Q: The target is an archaeal probable glycine cleavage system H protein.

Target sequence: MQIEGYEVPEDLYYTEDHLWVKVEDDGNVRVGMDAFGGTAAGTIEFIDLPMEDDEFEAGETFGSIESAKWVGKLTMPVTGTIIEVNSKIEDETGLIAEDPYGDGWLVLIKPSNLDEDLEKLIHGDEIKSWFERDIASR

Starting binder: SEREKLRKLLIRLTEVNLIKARFYKQQMKILAKDLKNPKNKKAYRFAKELYRKYMSFHLKFKIQLVELEQ

Predicted complex (target, then binder):
Amino acid sequence: MQIEGYEVPEDLYYTEDHLWVKVEDDGNVRVGMDAFGGTAAGTIEFIDLPMEDDEFEAGETFGSIESAKWVGKLTMPVTGTIIEVNSKIEDETGLIAEDPYGDGWLVLIKPSNLDEDLEKLIHGDEIKSWFERDIASR
Amino acid sequence: SEREKLRKLLIRLTEVNLIKARFYKQQMKILAKDLKNPKNKKAYRFAKELYRKYMSFHLKFKIQLVELEQ
């Protein structure tokens, strides 16, 4: 769907901090920054992502994104293990804004508490109202 | 001025800690290629601890710098 000119896929889960979360067919979870988050970050000068095999609990900081005027912490949406990191992103940070739901992805997670963690995320009919309220408050 | 002195110090601290963090991140990437070697596994854990430390300092100073610029 389109909300205020931003593409917001309806079949994803979202965090309050504008990360999208996709449950893939194998049960692993892909994470990136949504179209609003990528645009709001502006020109990204630095992104810090974890190593493969790093473990995090939901709510724990797993990385960061920096611009000249802003620092954003990347917060784990689900408890799990990092099994892949997008190797393109550190050198091509523009992909986050240019292709947020494709080549702009950040990490792939093997979850350990998926159903409970997903329940806390923004999904389905809640997406539109949340996204509109959040943008209006900024 | 005191504000300009603080700004220059925060820029310096932000940069120095990032340089150190990036050095240890690169060491982790090299060592991760063969963690079956026990010397590499031990060096990897040490590099990871230092990476986390310097990255934590970097973020702390970067946040203060961003707040000062407001």
């Amino acid at each position: 769907m389109q909300i205020e000119g931003y593409e917001v896929p309806e079949d994803l889960y979202y965090t309050e901090d504008h990360l999208w979360v996709k449950v893939e067919d194998d049960g692993n979870v892909r994470v990136g920054m949504d179209a609003f988050g990528g645009t709001a970050a502006g020109t990204i000068e630095f992104i810090d992502l974890p190593m493969e095999d790093d473990e995090f609990e939901a709510g724990e900081t797993f990385g960061s994104i920096e611009s000249a005027k802003w620092v954003g912490k990347l917060t784990m949406p689900v408890t799990g293990t990092i099994i892949e990191v997008n190797s393109k992103i550190e050198d091509e940070t523009g992909l986050i804004a240019e292709d947020p739901y494709g080549d702009g992805w950040l990490v792939l997670i093997k979850p350990s508490n998926l159903d409970e963690d997903l329940e806390k995320l923004i999904h389905g009919d809640e997406i539109k109202s949340w996204f509109e309220r959040d943008i209006a408050s900024r | 001025s005191e504000r300009e002195k603080l700004r220059k110090l925060l820029i310096r601290l932000t940069e120095v800690n990032l340089i150190k963090a990036r050095f240890y991140k690169q060491q982790m990437k090299i060592l991760a290629k063969d963690l079956k070697n026990p010397k590499n596994k031990k060096a990897y854990r040490f590099a990871k601890e230092l990476y986390r430390k310097y990255m934590s300092f970097h973020l702390k100073f970067k946040i203060q710098l961003v707040e000062l610029e407001q």

A: All structures and outcomes here are computed, and none reflects a measured affinity.

Q: What does L18I+R22W+H58K do? The binder's Leu18 and Arg22 rest on the target's Phe46, and its His58 hydrogen-bonds to the target's Glu66.

A: It is predicted to destabilize the complex severely, leaving no reliable pose. Disturbing both sites at once may be too much.

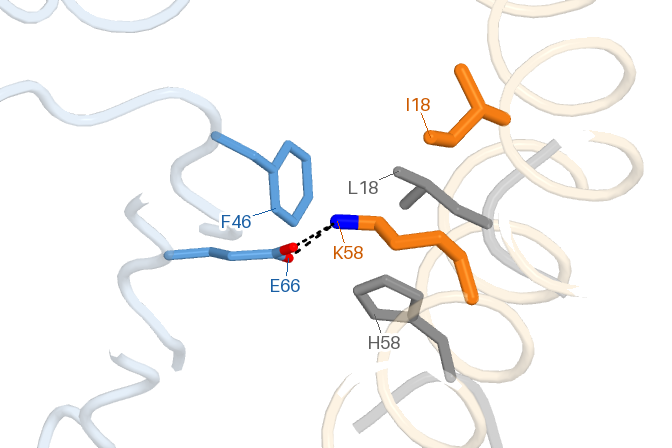
H58K and L18I near the target's Phe46 and Glu66, with old side chains gray, new ones orange and target residues blue. Each close-up shows one of several predicted models, with close polar atoms joined by dashes; the description keeps to bonds found in a majority of the models.

Q: And E2K+Q27E+K29R? Only Lys29 has steady contacts, with the target's Met51 and Glu90.

A: Predicted binding is essentially unchanged. Arg29, also long and positive, keeps the packing and salt bridge, while the other two stay off the target.

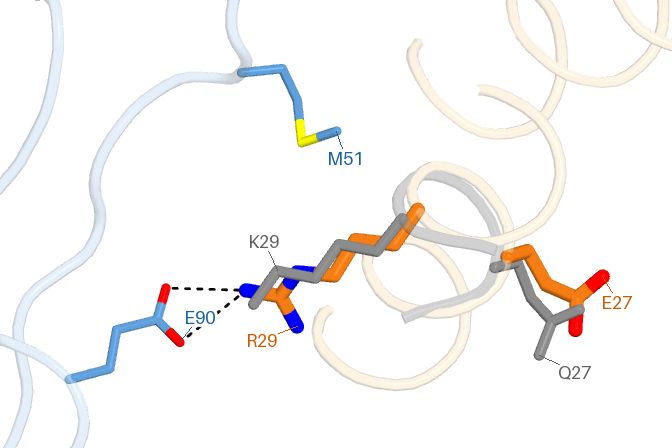
K29R and Q27E with the target's Met51 and Glu90.

Q: What about K29L+M55K+K62L? Besides Lys29, this replaces Met55, lying against the target's Phe46 and Asp48, and Lys62, which touches its Val71 and hydrogen-bonds to its Ser67 backbone.

A: The variant is predicted to bind far worse, with no dependable placement. Both leucines lack lysine's hydrogen-bonding tip, and Lys55 may bury a charge, but their effects cannot be separated.

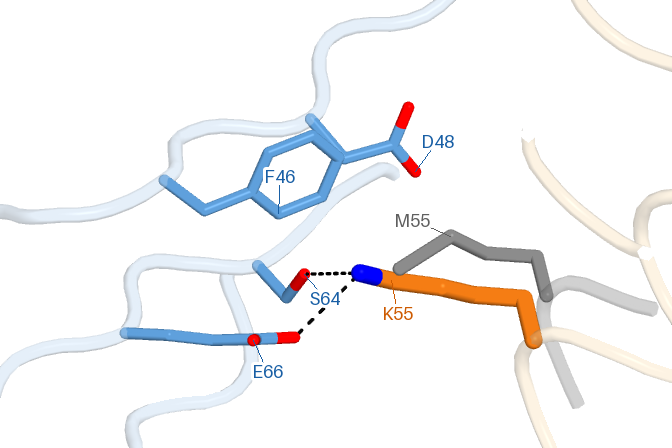
M55K with the target's Phe46, Asp48, Ser64 and Glu66.

Q: Next is A32G+L59G+K62Q. Ala32 grazes the target's Met51, Leu59 meets its Ser64, and Lys62 reaches its Ser67 and Val71.

A: The predicted effect is strongly negative. The binder shifts pose, and none of the new residues holds a contact. Glycines remove packing surface and can loosen helices, which may contribute.

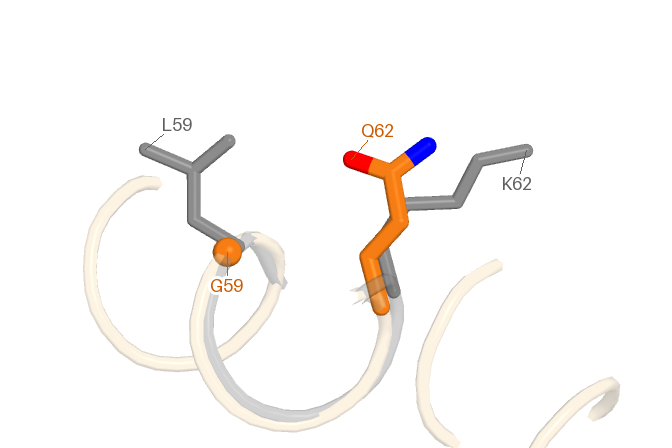
K62Q and L59G on superimposed binders, with no target residue near enough to draw.

Q: What if R22W comes alone, replacing the arginine on the target's Phe46?

A: The predicted effect is neutral. Trp22 finds no steady partner and the binder's Val66 leaves the target's Trp70, while Lys62 gains a salt bridge to the target's Glu45. Arg22 seems dispensable, and R22W alone cannot explain the first trial.

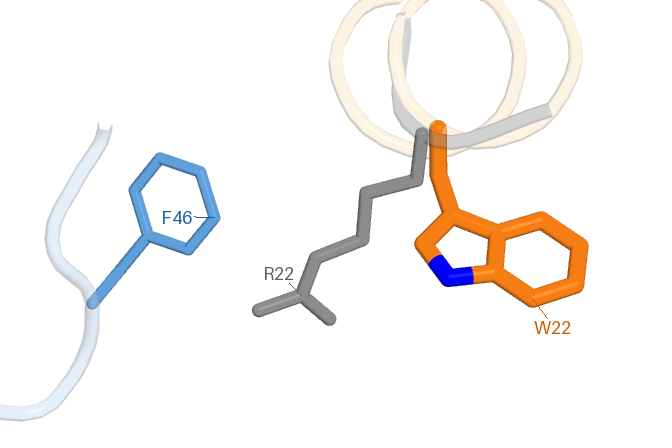
R22W beside the target's Phe46.

Q: How about L18M+R22V+A32P, at the residues bordering the target's Phe46 and Met51?

A: This is predicted to impair binding greatly. Met18 still reaches Phe46, but Val22 and Pro32 have no lasting contacts. The binder's Lys25 and Lys29 lose Met51, and its Val66 loses Trp70. Proline may distort the first helix, though it is not isolated here.

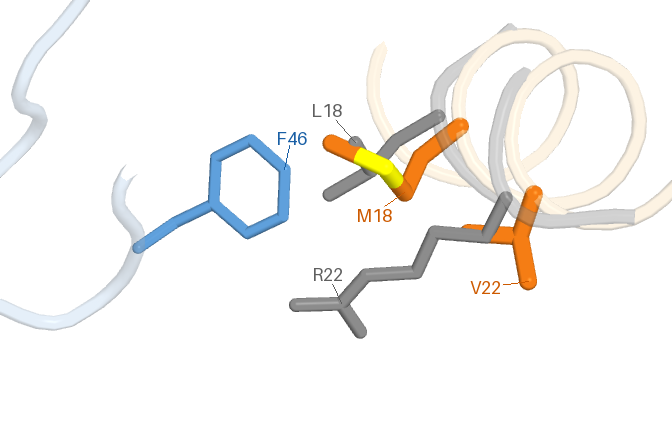
L18M and R22V beside the target's Phe46.

Q: And Y51F+K62R+I63L? Tyr51 hydrogen-bonds to the target's Asp48, Lys62 bonds to its Ser67, and Lys62 and Ile63 both touch its Val71.

A: These conservative substitutions are predicted to destabilize the complex sharply, and no credible pose emerges. Phenylalanine lacks the hydroxyl that engages Asp48, and the other two may fit poorly around Val71.

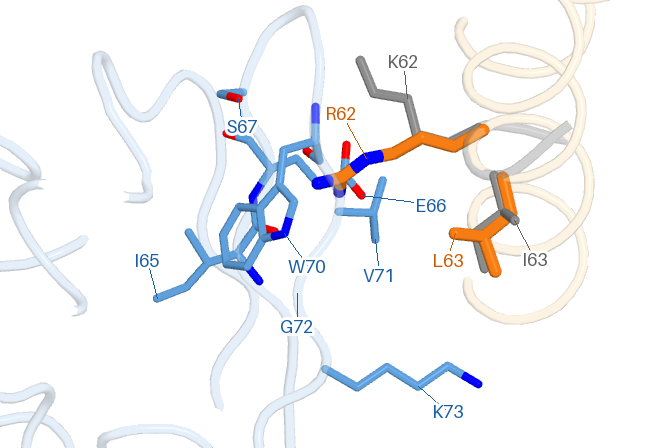
K62R and I63L overlaid on the parent pose, with the target's Ile65 through Lys73.

Q: What happens with M28Y+K48R+M55I? Met28 touches the target's Met51, Lys48 pairs with its Asp54, and Met55 lies on its Phe46 and Asp48.

A: It is predicted to bind worse. Each replacement keeps those partners, Arg48 adds Met51, and salt bridges form from the binder's Lys25 to Glu90 and Arg52 to Asp54. However, Arg22 leaves Phe46, and Lys25 loses its bonds to the target's Asp48 and Leu49 backbone, which may outweigh the gains.

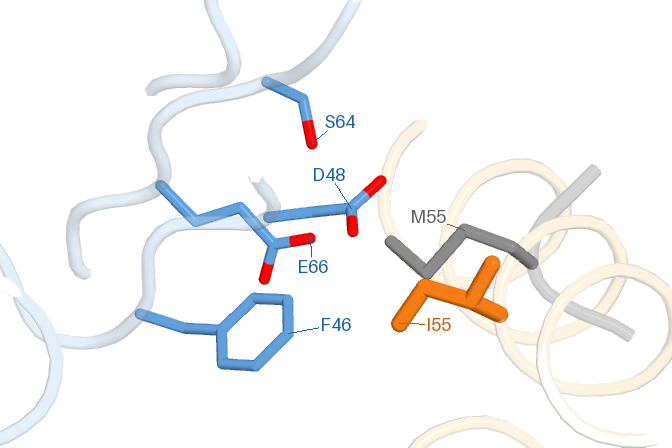
M55I with the target's Phe46, Asp48, Ser64 and Glu66.

Q: Then comes A32L+Y44F+V66S. Ala32 and Tyr44 just brush the target's Met51, while Val66 sits on its Lys69 and Trp70.

A: The predicted effect is heavily negative, without a trustworthy pose. Serine offers little nonpolar surface to that loop region, although crowding by Leu32 or losing the Tyr44 hydroxyl could also matter.

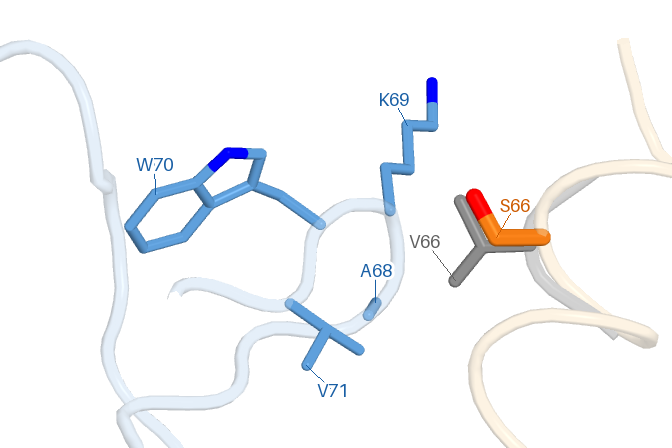
V66S overlaid on the parent pose, with the target's Ala68, Lys69, Trp70 and Val71.

Q: What does Y51H do, replacing the tyrosine bonded to the target's Asp48?

A: It is predicted to improve binding, and this becomes the parent sequence. His51 keeps the hydrogen bond, while the binder's Met28 slips off the target's Met51. A smaller donor may fit better, but the contacts do not explain the gain.

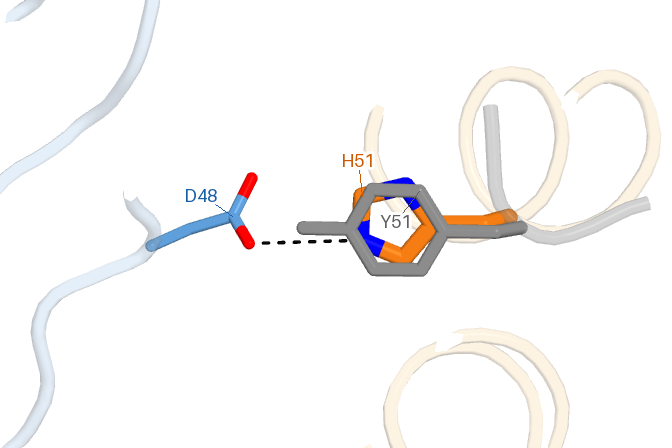
Y51H with the target's Asp48.

Q: And K48F+S56D+V66I? Lys48 forms a salt bridge with the target's Asp54, Ser56 has no steady partner, and Val66 now touches just its Lys69.

A: The combination is predicted to stabilize the complex, so all three carry forward. Phe48 lies against the target's Asp54 and Phe56, Ile66 reaches Lys69 and Trp70, and Asp56 stays free. The binder's Tyr44 gains a hydrogen bond to Asp54, Arg52 pairs with Glu60, and Leu59 meets Lys73, though Lys29 loses Glu90. Added nonpolar packing plausibly helps.

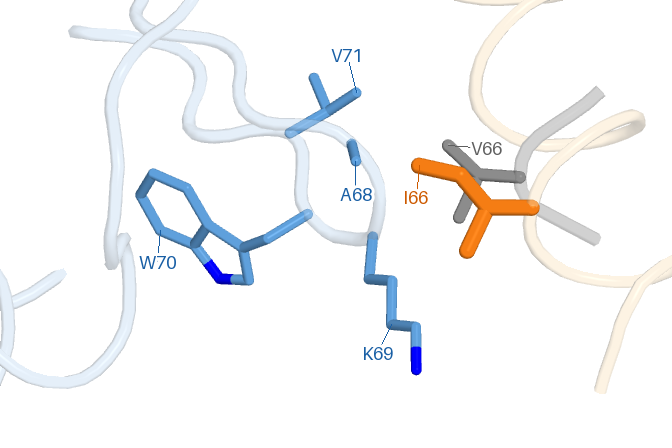
V66I with the target's Ala68, Lys69, Trp70 and Val71.

Q: What about R22M+K60Y+I63Q? Arg22 rests on the target's Phe46, Ile63 on its Val71, and Lys60 has no regular contact.

A: This is predicted to bind better, and all three join the parent sequence. Met22 packs against Phe46, Tyr60 stays off the target, and Gln63 only skims Val71. The binder's Leu59 now reaches Val71 and its Asp56 pairs with Lys73, while Arg52 releases Glu60. Flexible, uncharged methionine may suit the aromatic ring, but the credit is shared.

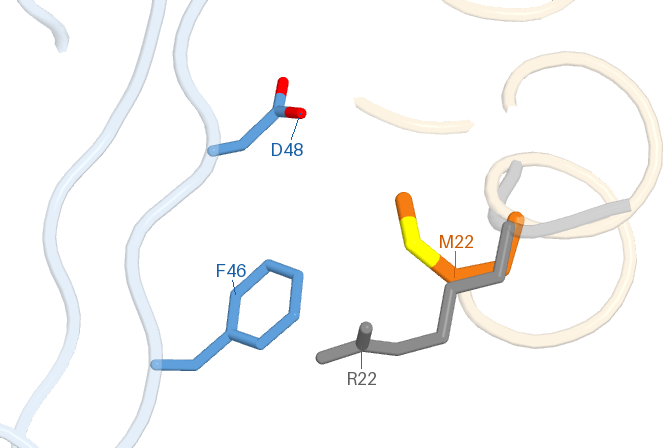
R22M with the target's Phe46 and Asp48.

Q: How does K29E+R52L+I66F fare? Lys29 touches the target's Met51, Arg52 its Thr61, and Ile66 its Lys69 and Trp70.

A: It is predicted to impair binding. Glu29 keeps Met51, Leu52 moves to the target's Phe56, and Phe66 spreads across Ala68 through Val71. Yet Lys62 loses its bond to the Ser67 backbone. The ring may displace it, and this acidic target may also disfavor the added negative charge.

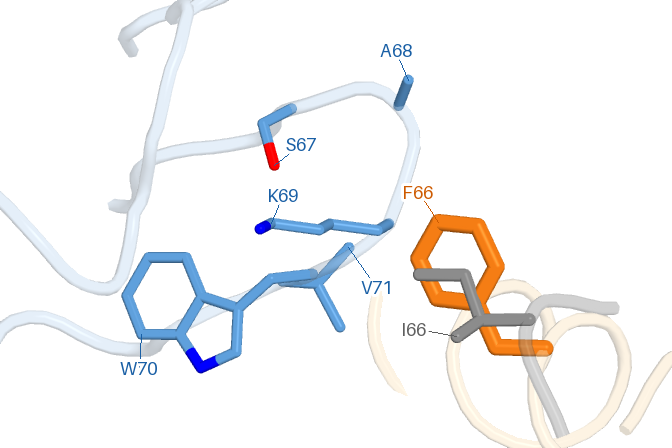
I66F with the target's Ser67 through Val71.

Q: And I66W alone, at that same spot on the target's Lys69 and Trp70?

A: The predicted effect is negative. Trp66 retains only Lys69, the binder's Leu59 loses Val71, and Lys62 again lets go of Ser67. A bulky ring here probably pushes the neighboring helix turns out of place.

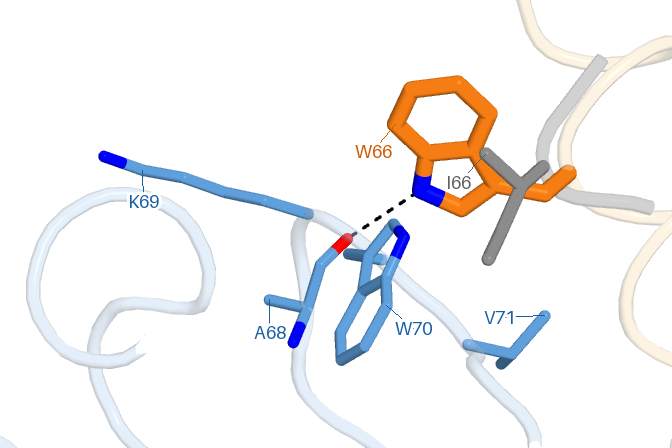
I66W with the target's Ala68, Lys69, Trp70 and Val71.

Q: What of Y44F+D56G+K62A? Tyr44 touches the target's Met51 and bonds to its Asp54, Asp56 pairs with its Lys73, and Lys62 engages its Glu66, Ser67 and Val71.

A: It is predicted to bind much worse. Phe44 keeps only Met51, Gly56 holds nothing, and Ala62 scarcely reaches Val71. The binder's Lys25 also loses Met51. New contacts from Arg52 to Glu60 and Ile66 to Val71 apparently cannot replace the lost polar bonds.

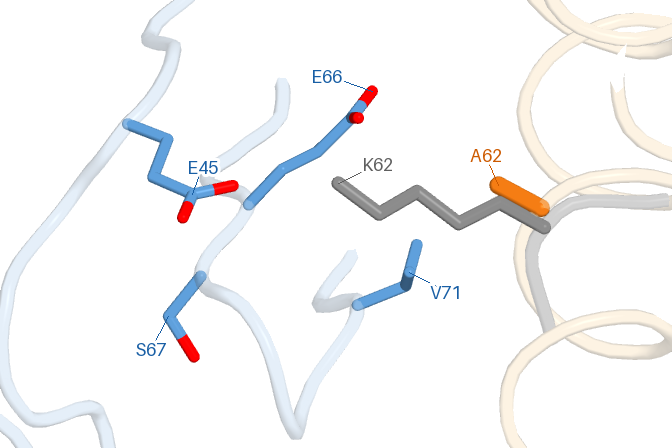
K62A with the target's Glu45, Glu66, Ser67 and Val71.

Q: And M22R+F48K+I66V? Met22 lies on the target's Phe46, Phe48 on its Asp54 and Phe56, and Ile66 on its Lys69 and Trp70.

A: Restoring these starting residues is predicted to destabilize the complex. Arg22 hardly touches Phe46, and Val66 loses Trp70. Lys48 keeps both partners and adds a hydrogen bond to the target's Glu55 backbone. This suggests that the nonpolar trio helps as a group.

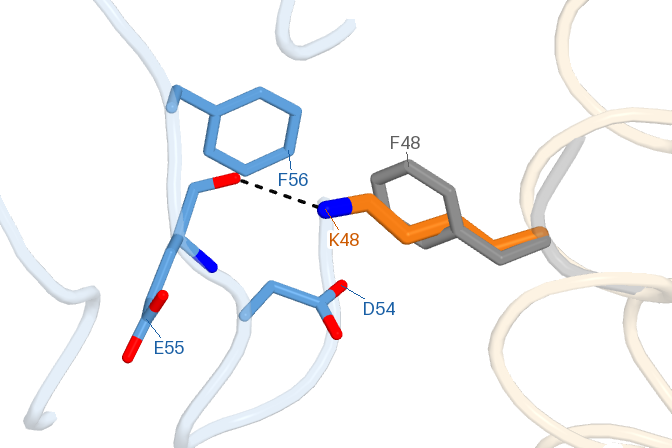
F48K with the target's Asp54, Glu55 and Phe56.

Q: Which design comes out best overall?

A: The one carrying R22M+K48F+Y51H+S56D+K60Y+I63Q+V66I, which has a confident modelled interface and is predicted to bind far better than the start.

Final binder: SEREKLRKLLIRLTEVNLIKAMFYKQQMKILAKDLKNPKNKKAYRFAFELHRKYMDFHLYFKQQLIELEQ

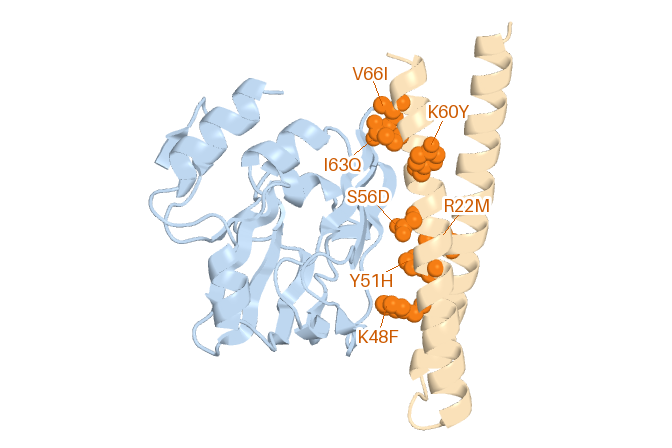
The final complex, with the target pale blue, the binder pale orange and side chains that differ from the start as orange spheres.

Q: What does this target want from a binder?

A: The predictions favor nonpolar side chains on its exposed hydrophobic residues: the binder's Leu18, Met22 and Met55 on Phe46, Met28 on Met51, Phe48 on Phe56, Leu59 on Val71, and Ile66 on Lys69 and Trp70.

They also favor matched polar partners: the binder's Lys25 and His51 for Asp48, Tyr44 for Asp54, Asp56 for Lys73, His58 for Glu66, and Lys62 for Glu66 and the Ser67 backbone.

They argue against bulky aromatics at binder position 66. Replacing Lys62, adding glycine or proline to the helices, and stripping hydroxyls from the interface tyrosines also look risky, although those changes appear only in combinations.